Shaping a minibinder for a DUF302 domain-containing protein

The starting design is an 88-residue minibinder that rests its first and third helices against the target, a DUF302 domain-containing protein from a Bacteroidia bacterium.

Target: MFIENNSRFDFDTTVEKIRELVANGGWSLLHVHDIKGIIGNKGYDVLPVTVMEVCKAPLSAKILGSDDDRAISVMMPCRISVYQKGNGDVVIGRMDAASMATGMEGAGAEVMLEAFRQMEEILAPVLV

Starting design: SNMTEEEKQQLFSALFFIMMMAMDDKFPDLKAEFKRLQKQGKSEEEIKQYIRNAIKDFFGDFFGDDPLDQELLEYMVDQYYAMFKILK

Backbone model:
């Protein structure tokens, strides 16, 4: 249920460009989680991994404002992973919300599809 | 020292996302078994036990005796359960 693409940039540049593109697309960046650092505290040594949590309030409001759709909150906010592989490739990962929405009913699935479409447009300049 | 419950939830959310990506090849099988158990009239806890076992089988040593590891495990179980409830 995930889509992965190579980034055309190195790890740090990829994260910085996504941050800019999210803001330019009218989305908010809620959190940036340094996963390498977090699990490093458990004694694991991994290559760089960051998770970015993003949202667009009007889309969130459409989902959360309906009792019929509020269960979709389990998949919110939208998340983007950026990680580096051993061969040096930098990969951008995110949920395949279009496939997930096919498994769902109601107006909330349509809002998820719109969020996915916007996020794919936002990410497109960074992808190989 | 002590994380707030909010800080803990944010950490678990980010870790769960990465761990769910790692288990992505198992996602269809997990979903199918969830639906099968649900049709059989299994309880929420019985279904969550299946999910818990599947997560532990995949990640093995990652979940140690640390109470935080067990809290993360239960967070992941709850998230998979809630997510599978809304998917066909």
């Amino acid at each position: 249920m995930f889509i992965e693409n190579n980034s055309r940039f190195d790890f740090d540049t990829t994260v910085e460009k996504i941050r800019e593109l999210v803001a330019n697309g009218g989305w908010s960046l809620l959190h940036v989680h340094d996963i390498k650092g977090i699990i490093g505290n458990k004694g694991y040594d991994v290559l760089p991994v960051t998770v970015m949590e993003v949202c667009k309030a009007p889309l969130s409001a459409k989902i959360l404002g309906s009792d019929d759709d509020r269960a979709i909150s389990v998949m919110m906010p939208c998340r983007i992973s950026v990680y580096q592989k051993g061969n040096g490739d930098v990969v951008i990962g995110r949920m395949d919300a279009a496939s997930m929405a096919t498994g769902m009913e109601g107006a909330g699935a349509e809002v998820m599809l719109e969020a996915f479409r916007q996020m794919e447009e936002i990410l497109a300049p960074v992808l190989v | 020292s002590n994380m707030t419950e909010e800080e803990k939830q944010q950490l678990f959310s980010a870790l769960f996302f990465i761990m769910m990506m790692a288990m992505d090849d198992k996602f269809p099988d997990l979903k199918a078994e969830f639906k099968r158990l649900q049709k059989q009239g299994k309880s929420e806890e019985e279904i969550k036990q299946y999910i818990r076992n599947a997560i532990k089988d995949f990640f093995g040593d990652f979940f140690g005796d640390d109470p935080l590891d067990q809290e993360l495990l239960e967070y992941m179980v709850d998230q998979y359960y809630a997510m599978f409830k809304i998917l066909k």

Binder helix 1 crosses the target's strands, with Phe17 and Ile18 making largely hydrophobic contacts. From helix 3, Ala82, Met83 and Ile86 meet the target helix spanning Ala71 to Met75, while binder Asp69 pairs with target Lys42. All structures and binding outcomes here are computed predictions, not measurements.

Problem: In which direction does predicted affinity move with M20Q?

Solution: It stays about level. In helix 1, Met20 touches target Phe2 and Met95, while glutamine reaches only Phe2, suggesting that the Met95 contact is dispensable. The starting design remains the running best.

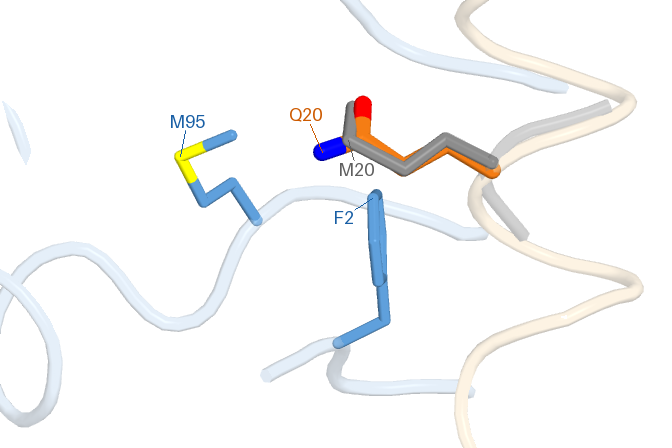
M20Q beside target Phe2 and Met95, with the old side chain gray, the new one orange and target residues blue. Here and below, any dashes link polar atoms that lie close in one sampled model; the description keeps to bonds found in a majority of the models.

Problem: Is the binder expected to bind better or worse after I18W/M21V?

Solution: Worse, so neither change is kept. In helix 1, Trp18 keeps target Ile35 but trades the strand residues Val49 and Val51 for Ile39, and Val21 loses target Glu4. Tryptophan may be too bulky here, though either change could be responsible.

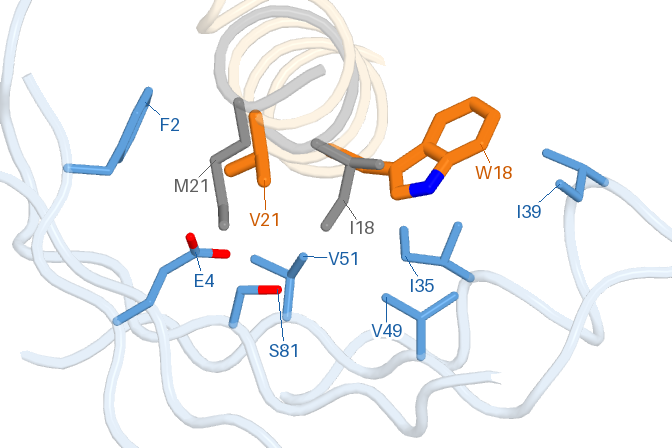
I18W/M21V with target Phe2, Glu4, Ile35, Ile39, Val49 and Val51.

Problem: What is the modelled effect of M21R on binding?

Solution: Favourable: predicted binding improves. Arginine lies against target Phe2 and Glu4 as methionine does, and adds a salt bridge to Glu4. That charge pairing probably explains the gain, and this design becomes the running best.

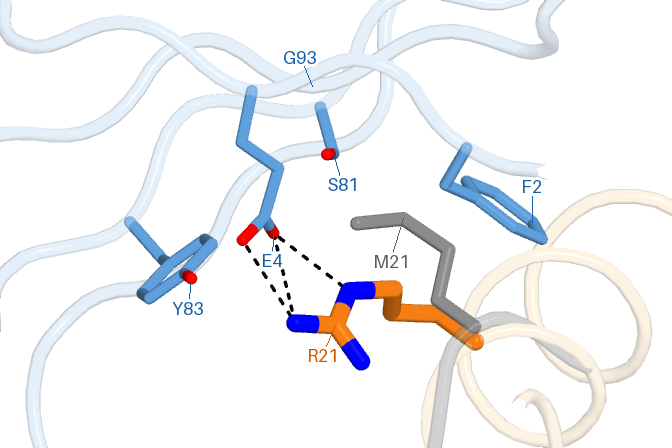
M21R near target Phe2, Glu4 and Ser81.

Problem: Would D69R/K88D be preferred over the running best?

Solution: No, the running best is predicted to bind better. Arg69 gives up the salt bridge to target Lys42 for a hydrogen bond to target Tyr44. At the binder's tail, Asp88 loses lysine's salt bridge to target Glu105 and backbone hydrogen bond to target Gly103. Either charge reversal could hurt.

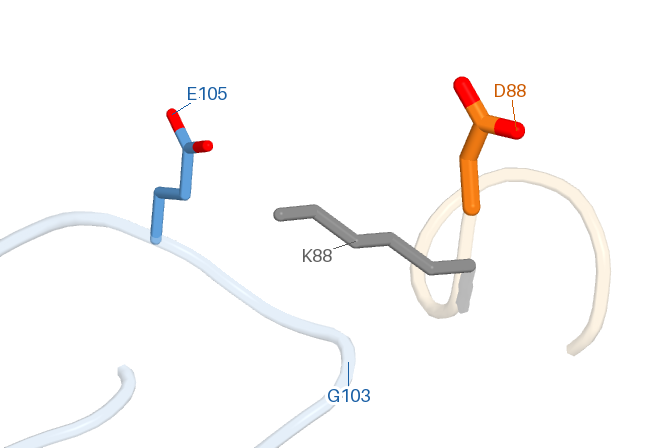
K88D with target Gly103 and Glu105.

Problem: After S13Y/L15V/M83Y, is the binder predicted to bind more or less avidly?

Solution: More avidly, and all three changes carry forward. In helix 1, Ser13 only hydrogen-bonds to target Glu53 and Arg79, whereas Tyr13 packs against both and bonds to the backbone of target Met75, Met76 and Pro77. Val15 draws back from target Ile35 and Ile38. Binder Tyr83 spreads over several target methionines and bonds to target Arg79. This design alone cannot apportion the credit.

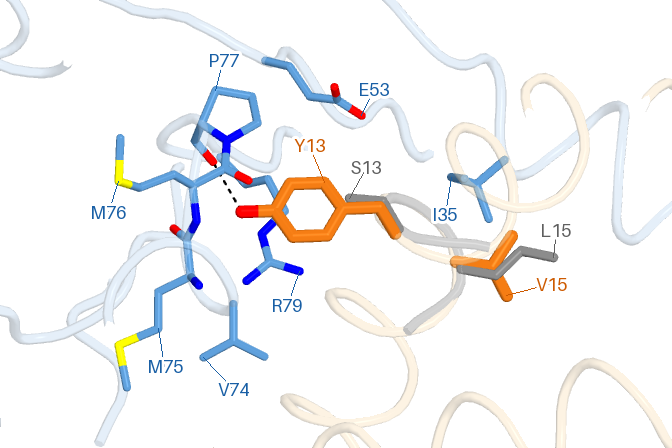
S13Y/L15V with target Ile35, Glu53, Met75, Met76, Pro77 and Arg79.

Problem: Up, down or flat: where does Y13S/R21M/Y83M take computed binding?

Solution: Far down. These reversions remove Tyr13's bonds to the target backbone, Arg21's salt bridge and much of the packing by binder Tyr83. The losses arrive together, so their shares are unknown. The running best stands.

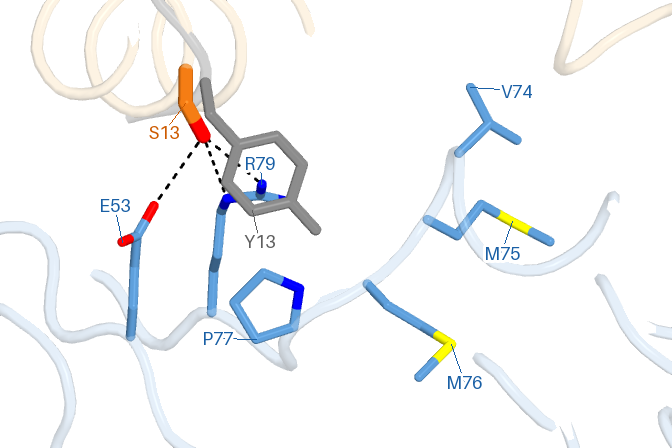
Y13S with target Glu53, Met76, Pro77 and Arg79.

Problem: Which way does predicted affinity move with Q10Y/Y13W?

Solution: Sharply downward, and no reliable bound arrangement emerges. In the running best, Gln10 of helix 1 only grazes the target, while Tyr13 is closely engaged. Losing its hydroxyl or adding bulk might be the cause, but there are no new contacts to inspect.

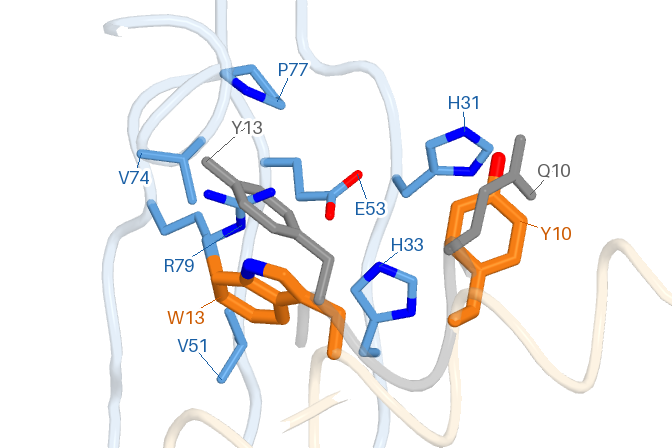
Q10Y/Y13W with target His31, His33, Glu53 and Arg79.

Problem: Would modelled binding be better or worse after A82Q/K88H?

Solution: Neither, it should be similar, and the changes are dropped. Gln82 still touches target Val74. His88 loses the salt bridge to target Glu105 but keeps the backbone bond to target Gly103, suggesting that this bridge is optional.

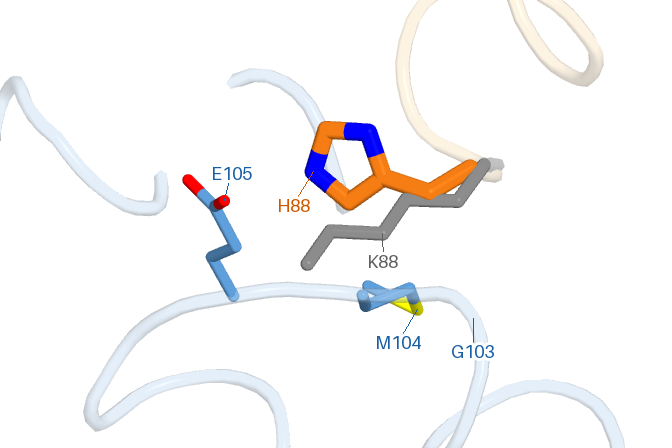
K88H with target Gly103, Met104 and Glu105.

Problem: How does A14G/Y83M affect predicted binding?

Solution: Favourably, making this the running best. In helix 1, Gly14 gives up alanine's packing against target His33 and Val51. Binder Met83 keeps target Met1, Val74 and Met75 but loses Met95, Met100 and the bond to Arg79, while binder Ile86 regains target Ala71. These contacts, mostly losses, do not readily explain the gain, and neither change is isolated.

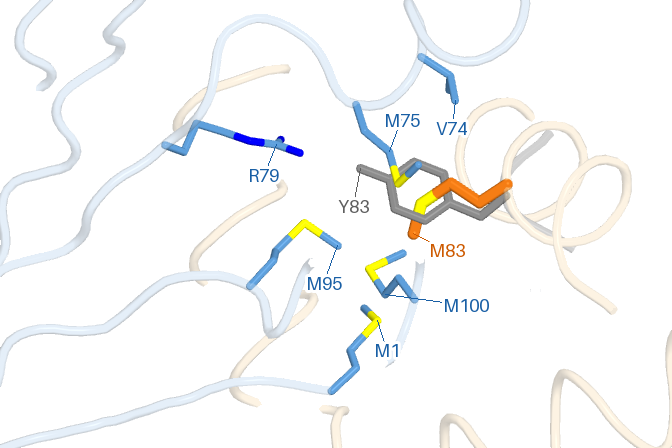
Y83M among target Met1, Val74, Met75, Arg79, Met95 and Met100.

Problem: Would K88R be chosen over the running best for engaging the target?

Solution: No, their predicted binding is about equal. Arg88 retains the backbone bond to target Gly103 without bridging to target Glu105, again implying that this charge pair matters little.

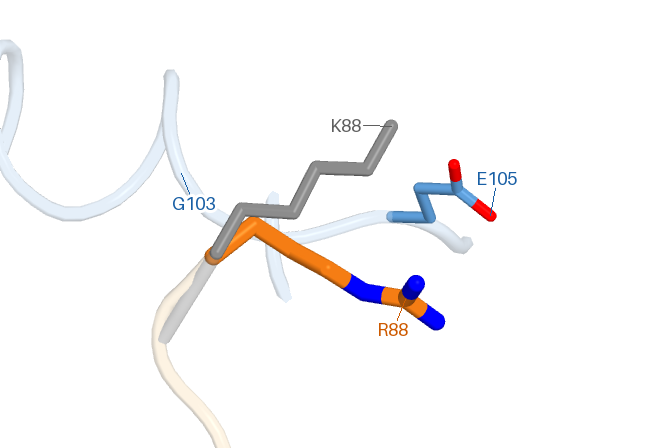
K88R with target Gly103 and Glu105.

Problem: After V15M/R21K, is modelled binding more or less avid?

Solution: Far less avid. Met15 extends from target Ile38 to Ile35 and Ile39, and Lys21 preserves the salt bridge to target Glu4. Elsewhere, binder Tyr13 and Met83 lose contacts with target Met75. The helix may shift, but the contacts do not explain so large a drop.

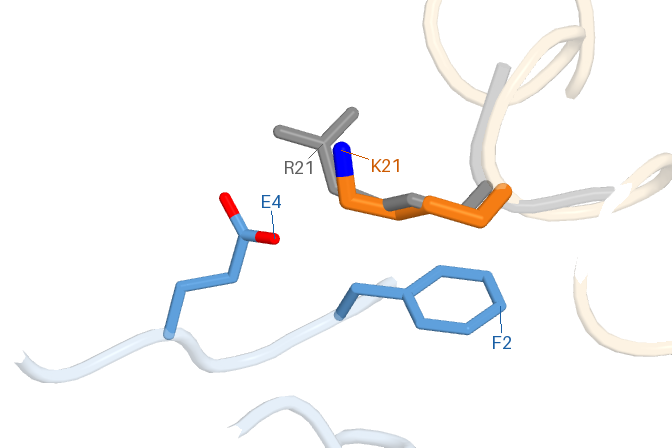
R21K with target Phe2 and Glu4.

Problem: Is predicted binding up, down or flat with F17E/R21I/K88T?

Solution: Steeply down, and the binder cannot be placed with confidence. Binder Phe17 ordinarily nestles among target Phe2, Val51, Ile80 and Met95, where burying a carboxylate would probably be costly. The charges at binder positions 21 and 88 also vanish, so the cause is uncertain.

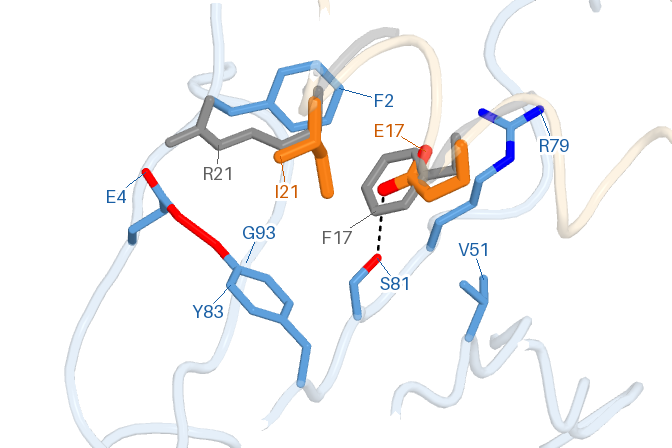
F17E/R21I with target Phe2, Glu4, Val51 and Arg79.

Problem: Where does computed affinity go with F17W/D24E/F62W?

Solution: Far downward, leaving no trustworthy structure. Each change enlarges a contacting binder residue: Phe17 on the target's strands, Asp24 by target Met1, and the loop residue Phe62 against target Lys42 and Tyr44. Similar chemistry may not make up for a different size.

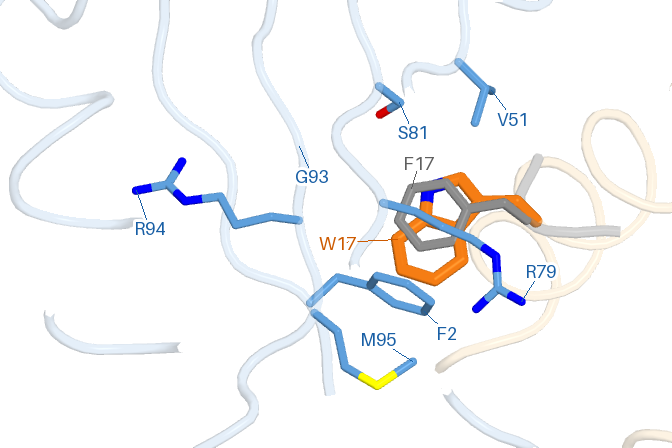
F17W with target Phe2, Val51, Arg79 and Met95.

Problem: Should the binder bind better or worse after L11K/D69E/A82Y?

Solution: Much worse, by prediction, and its placement is unresolved. Lysine puts a charge where Leu11 of helix 1 meets target Ile38, Glu69 lengthens the partner of target Lys42, and Tyr82 adds bulk by target Val74. Any of these could be at fault.

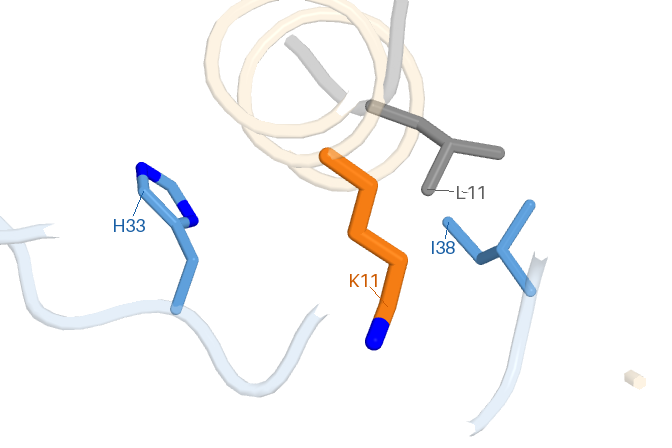
L11K with target His33 and Ile38.

Problem: What effect does D24M have on modelled binding?

Solution: A strongly unfavourable one. In helix 1, Met24 still touches target Phe2 but loses aspartate's hydrogen bond to the backbone of target Met1, and binder Phe17 loses target Ile80. The polar bond likely anchors this part of the helix.

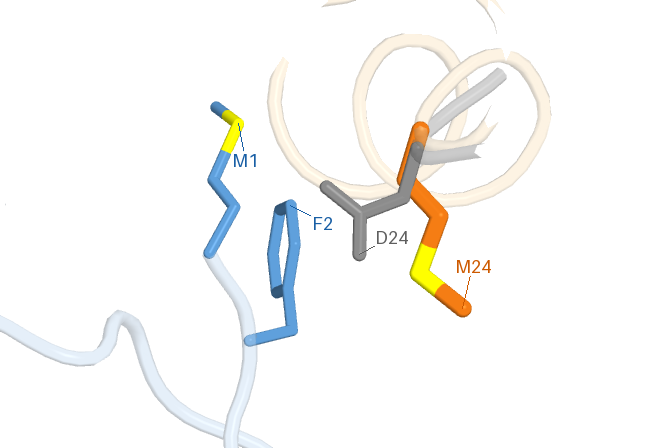
D24M with target Met1 and Phe2.

Problem: Would D24S/M83F be preferred over the running best?

Solution: No, it is predicted to bind far worse. Phe83 adds target Met95 and Met100 to methionine's contacts, but Ser24 lacks the bond to target Met1. That loss echoes D24M, although the ring may also contribute.

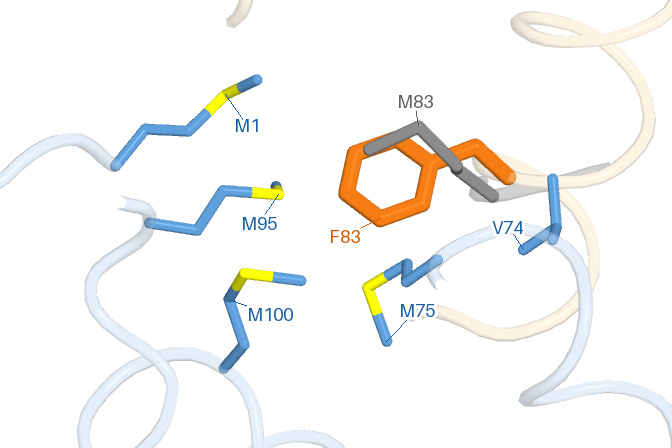
M83F among target Met1, Val74, Met75, Met95 and Met100.

Problem: After M83I/I86G, is binding expected to be more or less avid?

Solution: Much less avid, with no dependable model of the complex. Branched isoleucine may not match Met83's reach to target Met1, Val74 and Met75. Glycine removes the side chain that meets target Ala71 and Ile72, and could also loosen helix 3.

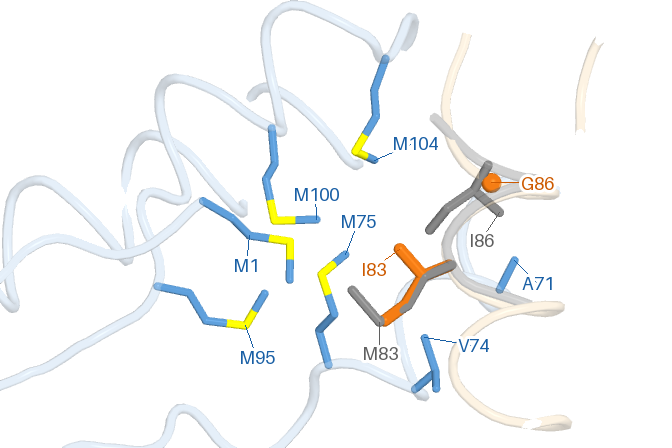
M83I/I86G with target Met1, Ala71, Val74 and Met75.

Problem: Up, down or flat: what does Y13S alone do to predicted binding?

Solution: Down. Ser13 hydrogen-bonds to target Glu53 and Arg79 but loses the ring's packing and the bonds to the target backbone from Met75 to Pro77. This isolates a contribution from tyrosine, which stays.

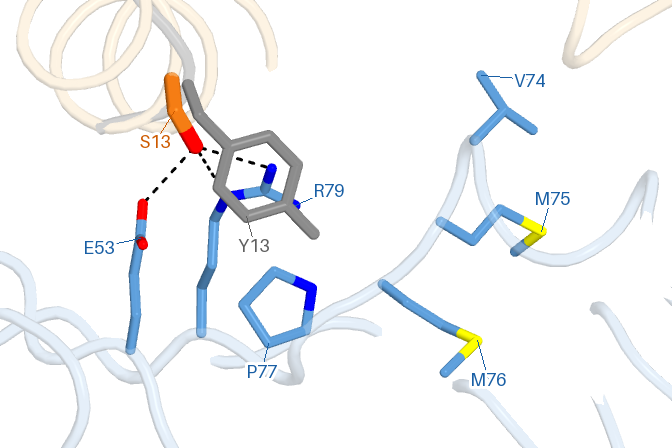
Y13S with target Glu53, Met75, Met76, Pro77 and Arg79.

Problem: In which direction does modelled affinity move with L87I?

Solution: It hardly moves, and leucine stays. In the binder's tail, Ile87 keeps target Met100 and loses target Met104, apparently a minor contact.

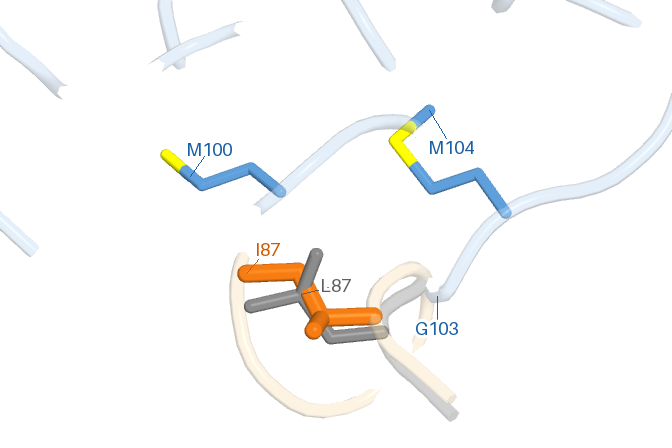
L87I with target Met100, Gly103 and Met104.

The best design overall carries S13Y/A14G/L15V/M21R. It is predicted to bind far better than the start, with a confidently modelled interface.

Final design: SNMTEEEKQQLFYGVFFIMMRAMDDKFPDLKAEFKRLQKQGKSEEEIKQYIRNAIKDFFGDFFGDDPLDQELLEYMVDQYYAMFKILK

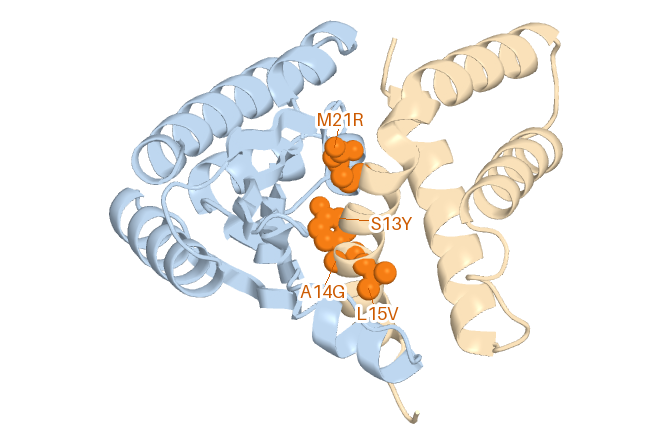
The final complex, with the target pale blue, the binder pale orange and side chains that differ from the start as orange spheres.

The predictions favour a binder whose first helix combines hydrophobic packing with well-placed polar groups. Single changes support Tyr13 reaching the target backbone around Met76, Arg21 pairing with target Glu4, and Asp24 bonding to target Met1. Combined changes suggest, less firmly, keeping binder Phe17 and Ile18 on the strands, Met83 and Ile86 against the target helix, Asp69 opposite target Lys42, and small residues at 14 and 15.

Binder positions 20, 82, 87 and 88 tolerate modest changes. The predictions argue against removing the polar anchors and, within combined changes, against tryptophan at 13, 17 or 18, charges at hydrophobic contacts, and charge reversals facing target Lys42 and Glu105.